# Reading a minibinder's interface with a fasciclin-repeat protein

The binder covers a surface of strands and loops where arginines surround a few hydrophobic side chains. This surface belongs to a putative surface protein with fasciclin (FAS1) repeats from Steroidobacteraceae, and the binder is a 63-residue chain with two helices.

Target sequence: MPFANRSLLAVFLSTILCLTAAQAEEHSPRPEFTRLTRVHGTIVDVAVSNPDFSTLVAALQAADLVSTLQGPGPFTVFAPTNSAFAKIPEGILNFLLADPAALTSVLTYHVTAGRKDLRYSFIPWKLKTVQGQVVYGDRDRFSLSINNAQVQGRVIVADNGLIYVIDSVLLPQFQ

Starting binder: SEEEIIEDIKDYIEDIEIELEMLEKLVKNDGDKDDKIEEIIKILIAIAMDLKDLIKLIKKILQ

The predicted pose of the binder on its target:
Amino acid sequence: MPFANRSLLAVFLSTILCLTAAQAEEHSPRPEFTRLTRVHGTIVDVAVSNPDFSTLVAALQAADLVSTLQGPGPFTVFAPTNSAFAKIPEGILNFLLADPAALTSVLTYHVTAGRKDLRYSFIPWKLKTVQGQVVYGDRDRFSLSINNAQVQGRVIVADNGLIYVIDSVLLPQFQ
Amino acid sequence: SEEEIIEDIKDYIEDIEIELEMLEKLVKNDGDKDDKIEEIIKILIAIAMDLKDLIKLIKKILQ
């Protein structure tokens, strides 16, 4: 542009400055599941302190699993929220409420031994649960999933293990 | 947006501190040796990824 006046120079410089500001990338936050939150207490203490886990806590009490998860572990727990429990079809929910062995099987399907850090697992993976069957994990750039449940929020680091908050209840194959 | 970057820097530092705590517990503790080595490698990868992102943010703040 063969312009010779100061007004066009100012427009040109302002345009360059605007493009430079647009190319200064606005920092985009990482997915929350790559971040950590340290919470003092056992996995059970964390679950009891958060009202979003009240259904999970009640289920753990009914299955007599509280003392197990208060132990030294370490454990990795996939913790469904109350809204995750609300997604369970009524027929399945009624079956679990009527069958303590099935309830225990479902709850222990949410538990693995050890501190399993899944945040940067870039290939599909599987973990054997305390119940005995495996869960399958998959990660892409924006999400971490366990079977068909999606991890929500930061990974919680408790005294005796890790908690991954999930948006659906994990259901083993019943045999 | 500089305040957002500084807050993210703080969060990465906290994540690295937690990761070092997890690593210390793994090294000091129990368990199957092969499983421990696998989890140690995963934590080291997480620390490396967090450091990489932290360096990018520090470069942004400094220019």

Every structure and outcome here is computed, and none is measured. Each design is made from and compared with the template, the best binder so far.

## Design 1

What happens with lysine in place of the binder's Met22, a first-helix residue resting against target Val157 and Leu162?

The swap is predicted to be strongly deleterious. No reliable pose emerges, probably because a charge suits this hydrophobic patch poorly.

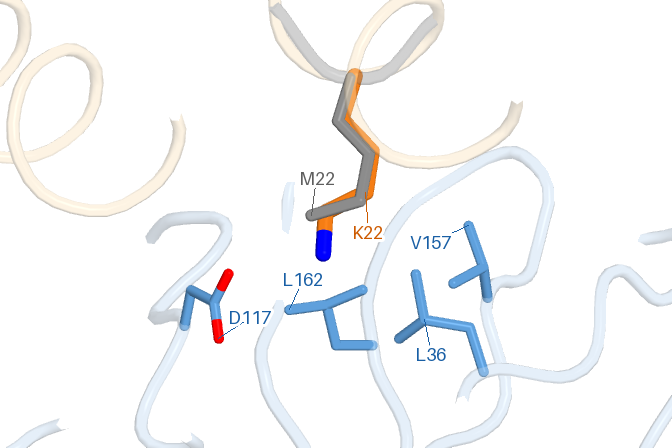
Lysine in place of Met22, overlaid on the earlier pose near target Val157 and Leu162, with the old side chain gray, the new orange and the target's residues blue. Dashes in these pictures mark polar contacts in a single prediction; the text goes by what most predictions agree on, which may be fewer bonds.

## Design 2

Lys60, in the binder's second helix, only grazes target His27. How does asparagine fare there?

It is predicted to be neutral. Asn60 makes no lasting contact, suggesting that the original touch matters little.

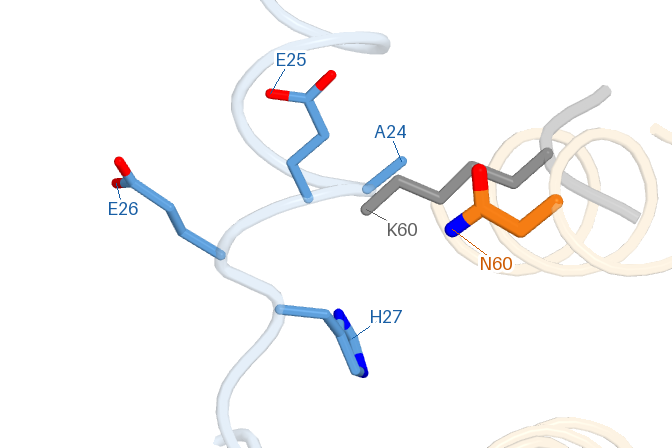
Asparagine in place of Lys60, near target Glu26 and His27.

## Design 3

The binder's first-helix Tyr12 lies against target Arg30 and Arg35 and hydrogen-bonds to Arg30. What does glutamine do in its place?

The modelled interaction is essentially unchanged. Gln12 keeps the hydrogen bond without the packing, so the ring appears dispensable.

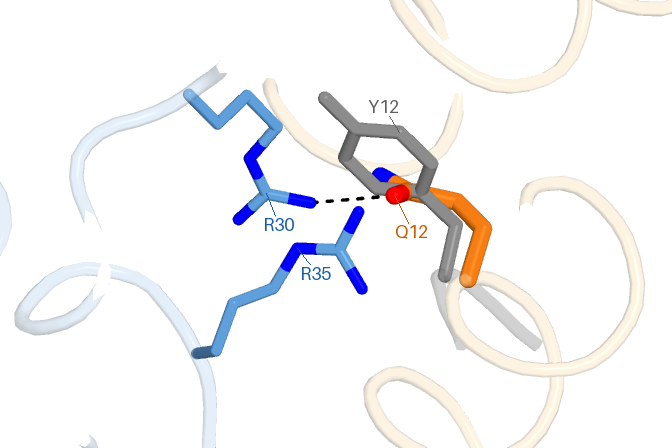
Glutamine in place of Tyr12, with target Arg30 and Arg35.

## Design 4

The binder's Glu21 and Asp50 form salt bridges with target Arg38 and Arg30, respectively, while its Ile43 brushes target Asp117. What follows from glutamine in place of Glu21, histidine in place of Ile43 and tyrosine in place of Asp50?

This design is far inferior by the score and has no dependable pose. Losing two acids that face arginines is a plausible cause, though no single swap can be blamed.

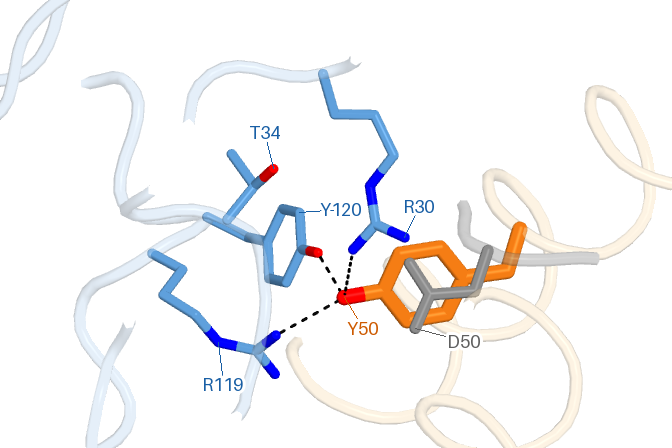
Tyrosine in place of Asp50, near target Arg30 and Tyr120.

## Design 5

How does the binder respond to asparagine in place of second-helix Lys42, which skims target Asp117?

The modelled interaction gets stronger, and this design becomes the template. Asn42 only brushes target Asp117 and Ser121, but the pose shifts: binder Glu39 now lies against target Gly114 and Arg115, and Ile43 against Asp117, while some other contacts disappear. Removing a positive charge near this basic surface may help.

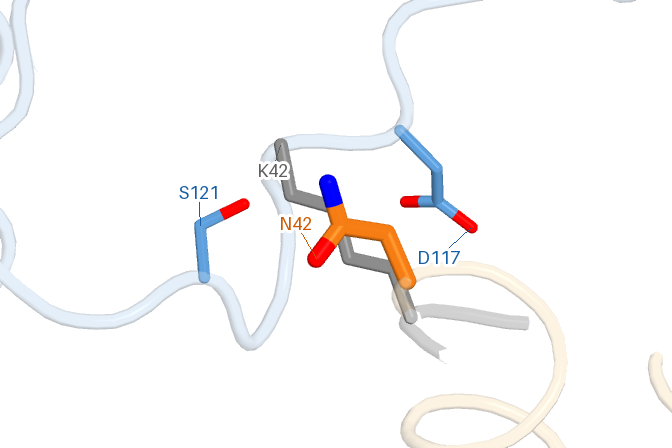
Asparagine in place of Lys42, with target Asp117 and Ser121.

## Design 6

Binder Glu21 pairs with target Arg38, Asp35 grazes target Lys116, and Asp50 bonds to target Arg30 and Tyr120. What comes of tryptophan in place of Glu21, tyrosine in place of Asp35 and phenylalanine in place of Asp50?

Together they are predicted to be severely deleterious, leaving no trustworthy pose. Lost charge, added bulk or both could be responsible.

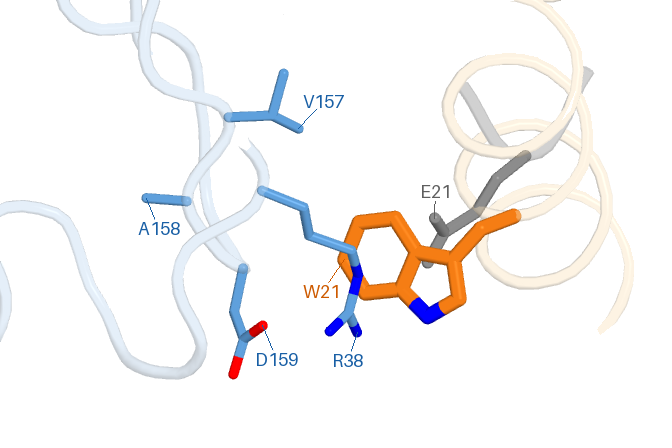
Tryptophan in place of Glu21, near target Arg38 and Val157.

## Design 7

Leu26, on the binder's first helix, leans on target Arg115. What is the effect of asparagine here?

The design is superior by the score and takes over as the template. Asn26 keeps the packing and adds a hydrogen bond to Arg115, which leucine's side chain cannot make. That probably outweighs binder Ile43 losing contact with target Asp117.

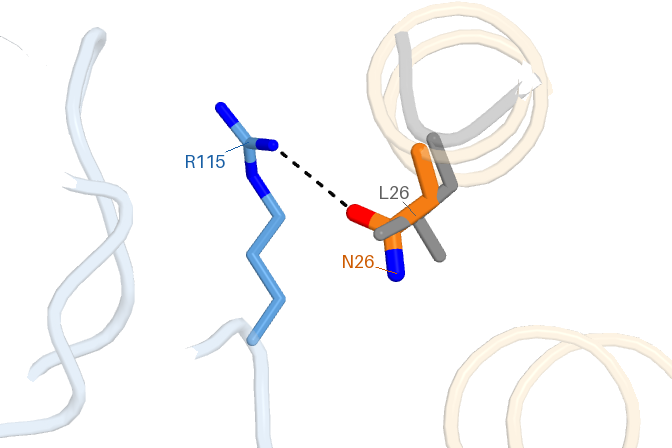
Asparagine in place of Leu26, with target Arg115.

## Design 8

The binder's second-helix Glu39 lies along target Gly114, Arg115 and Lys116, hydrogen-bonding to the Arg115 backbone and forming a salt bridge with Lys116. How does glutamine compare?

The modelled interaction gets weaker. The pose moves, and Gln39 merely rests against Lys116. With shape nearly preserved, the missing charge is the likely reason.

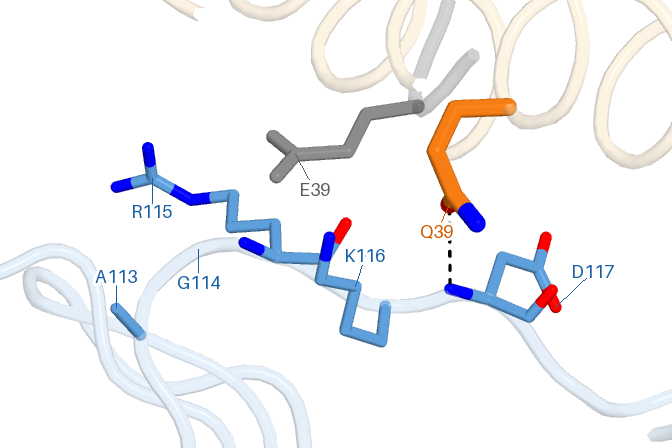
Glutamine in place of Glu39, with target Gly114, Arg115 and Lys116.

## Design 9

What happens with leucine in place of the binder's first-helix Asp11, which touches target Arg35 and forms a salt bridge with it?

The score hardly moves. Leu11 still packs against Arg35, although binder Asp15 loses its packing on target Leu36. This particular salt bridge seems optional.

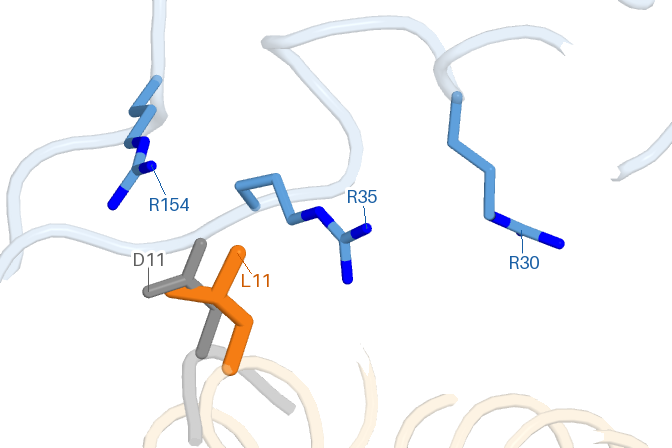
Leucine in place of Asp11, near target Arg35 and Arg154.

## Design 10

Binder Met22 still sits against target Val157 and Leu162. How does tyrosine do in its place?

The modelled interaction gets much weaker. Tyr22 touches both and reaches target Arg115, but binder Ile18, Glu19 and Lys25 lose contacts with target Arg38, Leu36 and Asp159, respectively. The rigid ring may disturb the helix's fit.

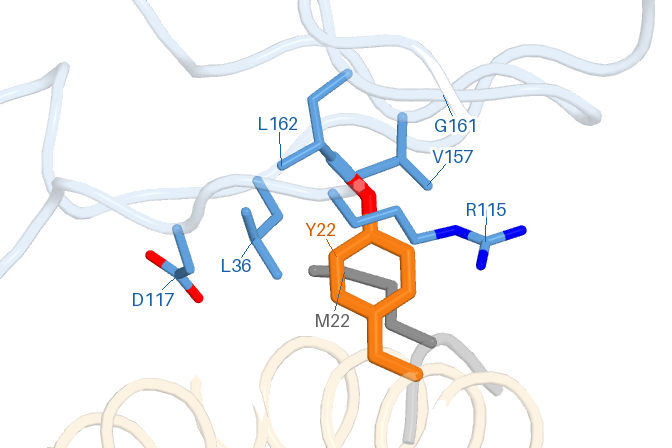
Tyrosine in place of Met22, with target Arg115, Val157 and Leu162.

## Design 11

What about threonine in place of binder Lys60, with its faint touch on target His27?

The two designs are about level by the score. Thr60 finds no consistent partner, again suggesting a peripheral position.

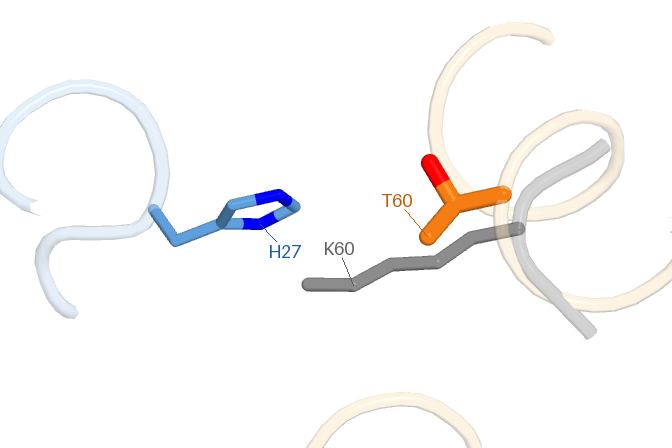
Threonine in place of Lys60, near target His27.

## Design 12

Ala46, on the binder's second helix, sits against target Tyr120. What does valine change?

The swap is predicted to be deleterious. Val46 still meets Tyr120, but binder Glu39 loses its hydrogen bond to the target's Arg115 backbone and its packing on Lys116. The branched side chain may nudge the helix away.

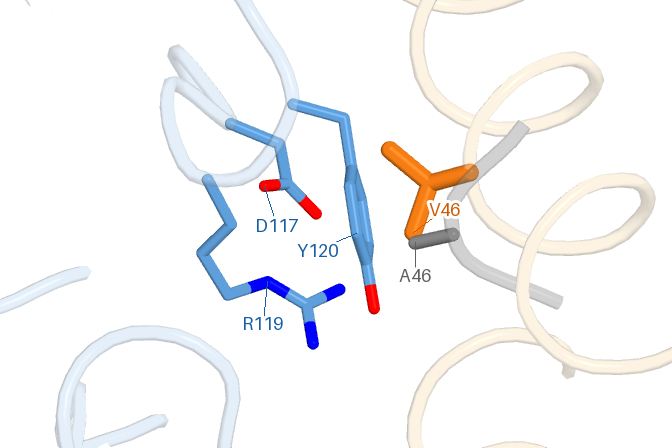
Valine in place of Ala46, with target Tyr120.

## Design 13

The binder's first-helix Asp15 forms a salt bridge with target Arg30, touches Leu36 and hydrogen-bonds to its backbone. What results from tryptophan in its place?

By the score, the design is far inferior. Trp15 hydrogen-bonds to the target's Thr34 backbone and touches Leu36, Arg119, Val155 and Val157. However, the pose shifts and binder Met22 leaves Val157. The new contacts apparently cannot repay the lost charge and altered fit.

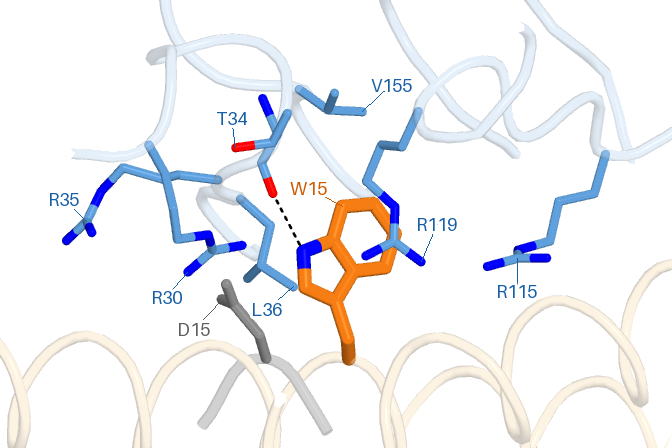
Tryptophan in place of Asp15, with target Thr34, Leu36, Arg119 and Val155.

## Design 14

Binder Asp11, Glu19 and Glu39 form salt bridges with target Arg35, Arg119 and Lys116, respectively, and Glu19 also touches Leu36. How does a design fare with asparagine in place of Asp11, aspartate in place of Glu19 and valine in place of Glu39?

A large weakening of the modelled interaction follows. In a shifted pose, Asn11 only grazes Arg35, Asp19 keeps its bridge but nears the like-charged target Asp117, and Val39 meets target Trp125. Losing the acid at 39 probably contributes, though the effects cannot be separated.

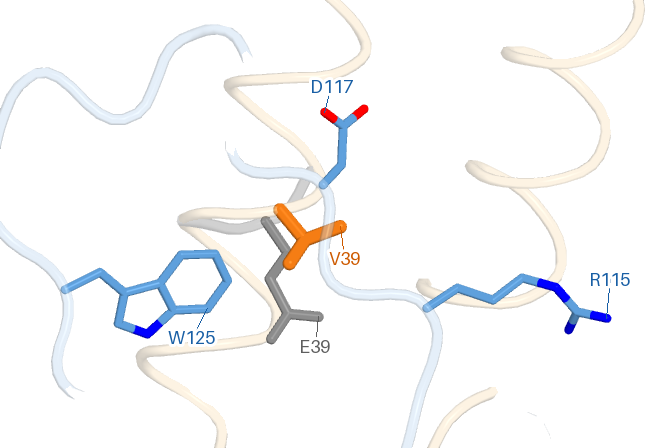
Valine in place of Glu39, with the old binder overlaid on the new pose, near target Arg115 and Trp125.

## Design 15

What does alanine do in place of binder Glu39, which runs along the target loop from Gly114 to Lys116?

It is inferior by the score. Ala39 scarcely reaches target Arg115. Binder Asp35 and Glu38 take up salt bridges with Lys116, yet apparently cannot substitute for an acid at 39.

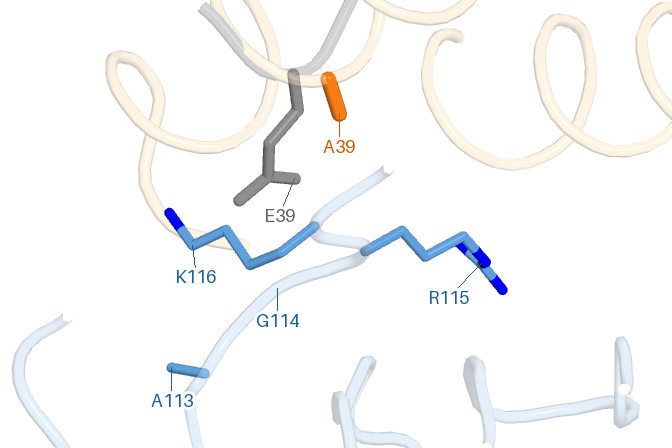
Alanine in place of Glu39, with target Arg115 and Lys116.

## Design 16

How does tyrosine fare in place of binder Asp15, the partner of target Arg30 and Leu36?

The swap is predicted to be deleterious. Tyr15 lies against target Arg35 and Leu36 without the aspartate's polar bonds, the pose shifts, and binder Asp11 loses its bridge to Arg35. As with tryptophan, a ring seems a poor exchange for a small acid.

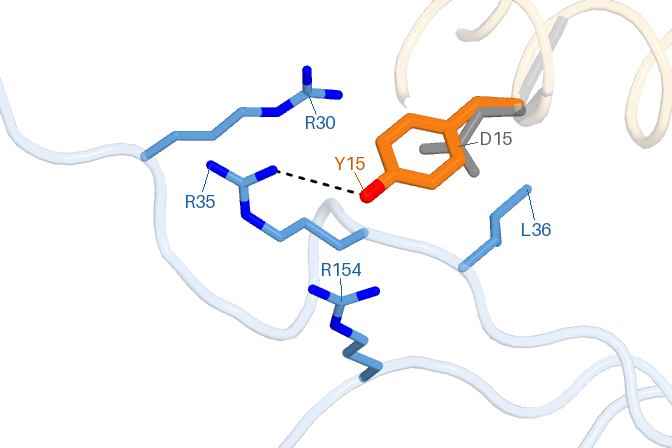
Tyrosine in place of Asp15, with the old binder overlaid on the new pose, near target Arg35 and Leu36.

## Design 17

On the binder's second helix, Glu39 pairs with target Lys116, Ile41 has no regular target contact, and Met49 rests on target Tyr120. What follows from aspartate in place of Glu39 and lysine in place of both Ile41 and Met49?

The combination is predicted to be beneficial and becomes the template. Asp39 keeps the Lys116 bridge, Lys41 remains without a steady partner, and Lys49 still rests on Tyr120. Binder Glu14 and Asp15 gain salt bridges with target Arg35, which may explain the improvement, but no one swap can take the credit.

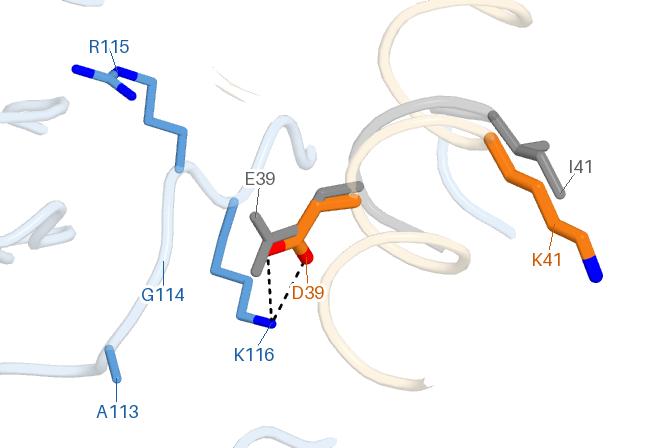
Aspartate in place of Glu39 and lysine in place of Ile41, near target Arg115 and Lys116.

## What the predictions favor

Design 17 is the best overall, far superior to the start by the score, with a confidently predicted interface. It carries forward Asn26, Asp39, Lys41, Asn42 and Lys49.

Final binder: SEEEIIEDIKDYIEDIEIELEMLEKNVKNDGDKDDKIEDIKNILIAIAKDLKDLIKLIKKILQ

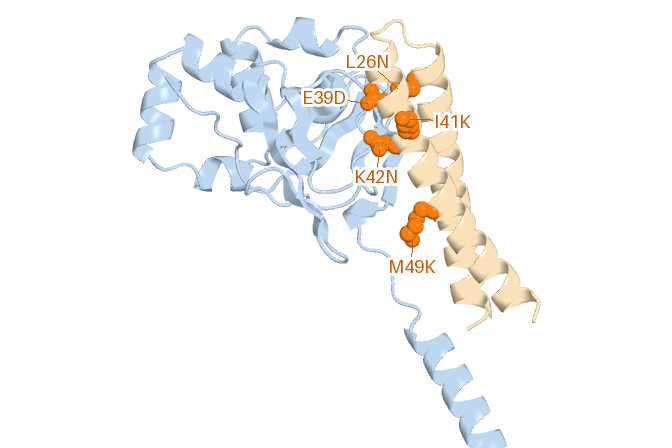
The final complex, with the target pale blue, the binder pale orange and the side chains that differ from the start as orange spheres.

The predictions favor a small hydrophobic center surrounded by acids. Binder Met22 and the untested Ile18 cover target Leu36, Val157 and Leu162, and flexible methionine is preferred to lysine or tyrosine at 22.

The best-supported acids are binder Asp15, facing target Arg30 and Arg35, and glutamate or aspartate at 39, facing Lys116. Binder Glu19, Glu21 and Asp50 pair with target Arg119, Arg38 and Arg30, although they are changed only in combinations.

Asparagine is favored at binder positions 26 and 42, and small alanine at 46 against target Tyr120. Positions 11, 12 and 60 tolerate the single swaps tried. The changes to avoid are aromatic rings at 15 or 22, a positive charge at 22, extra bulk at 46 and an uncharged side chain at 39.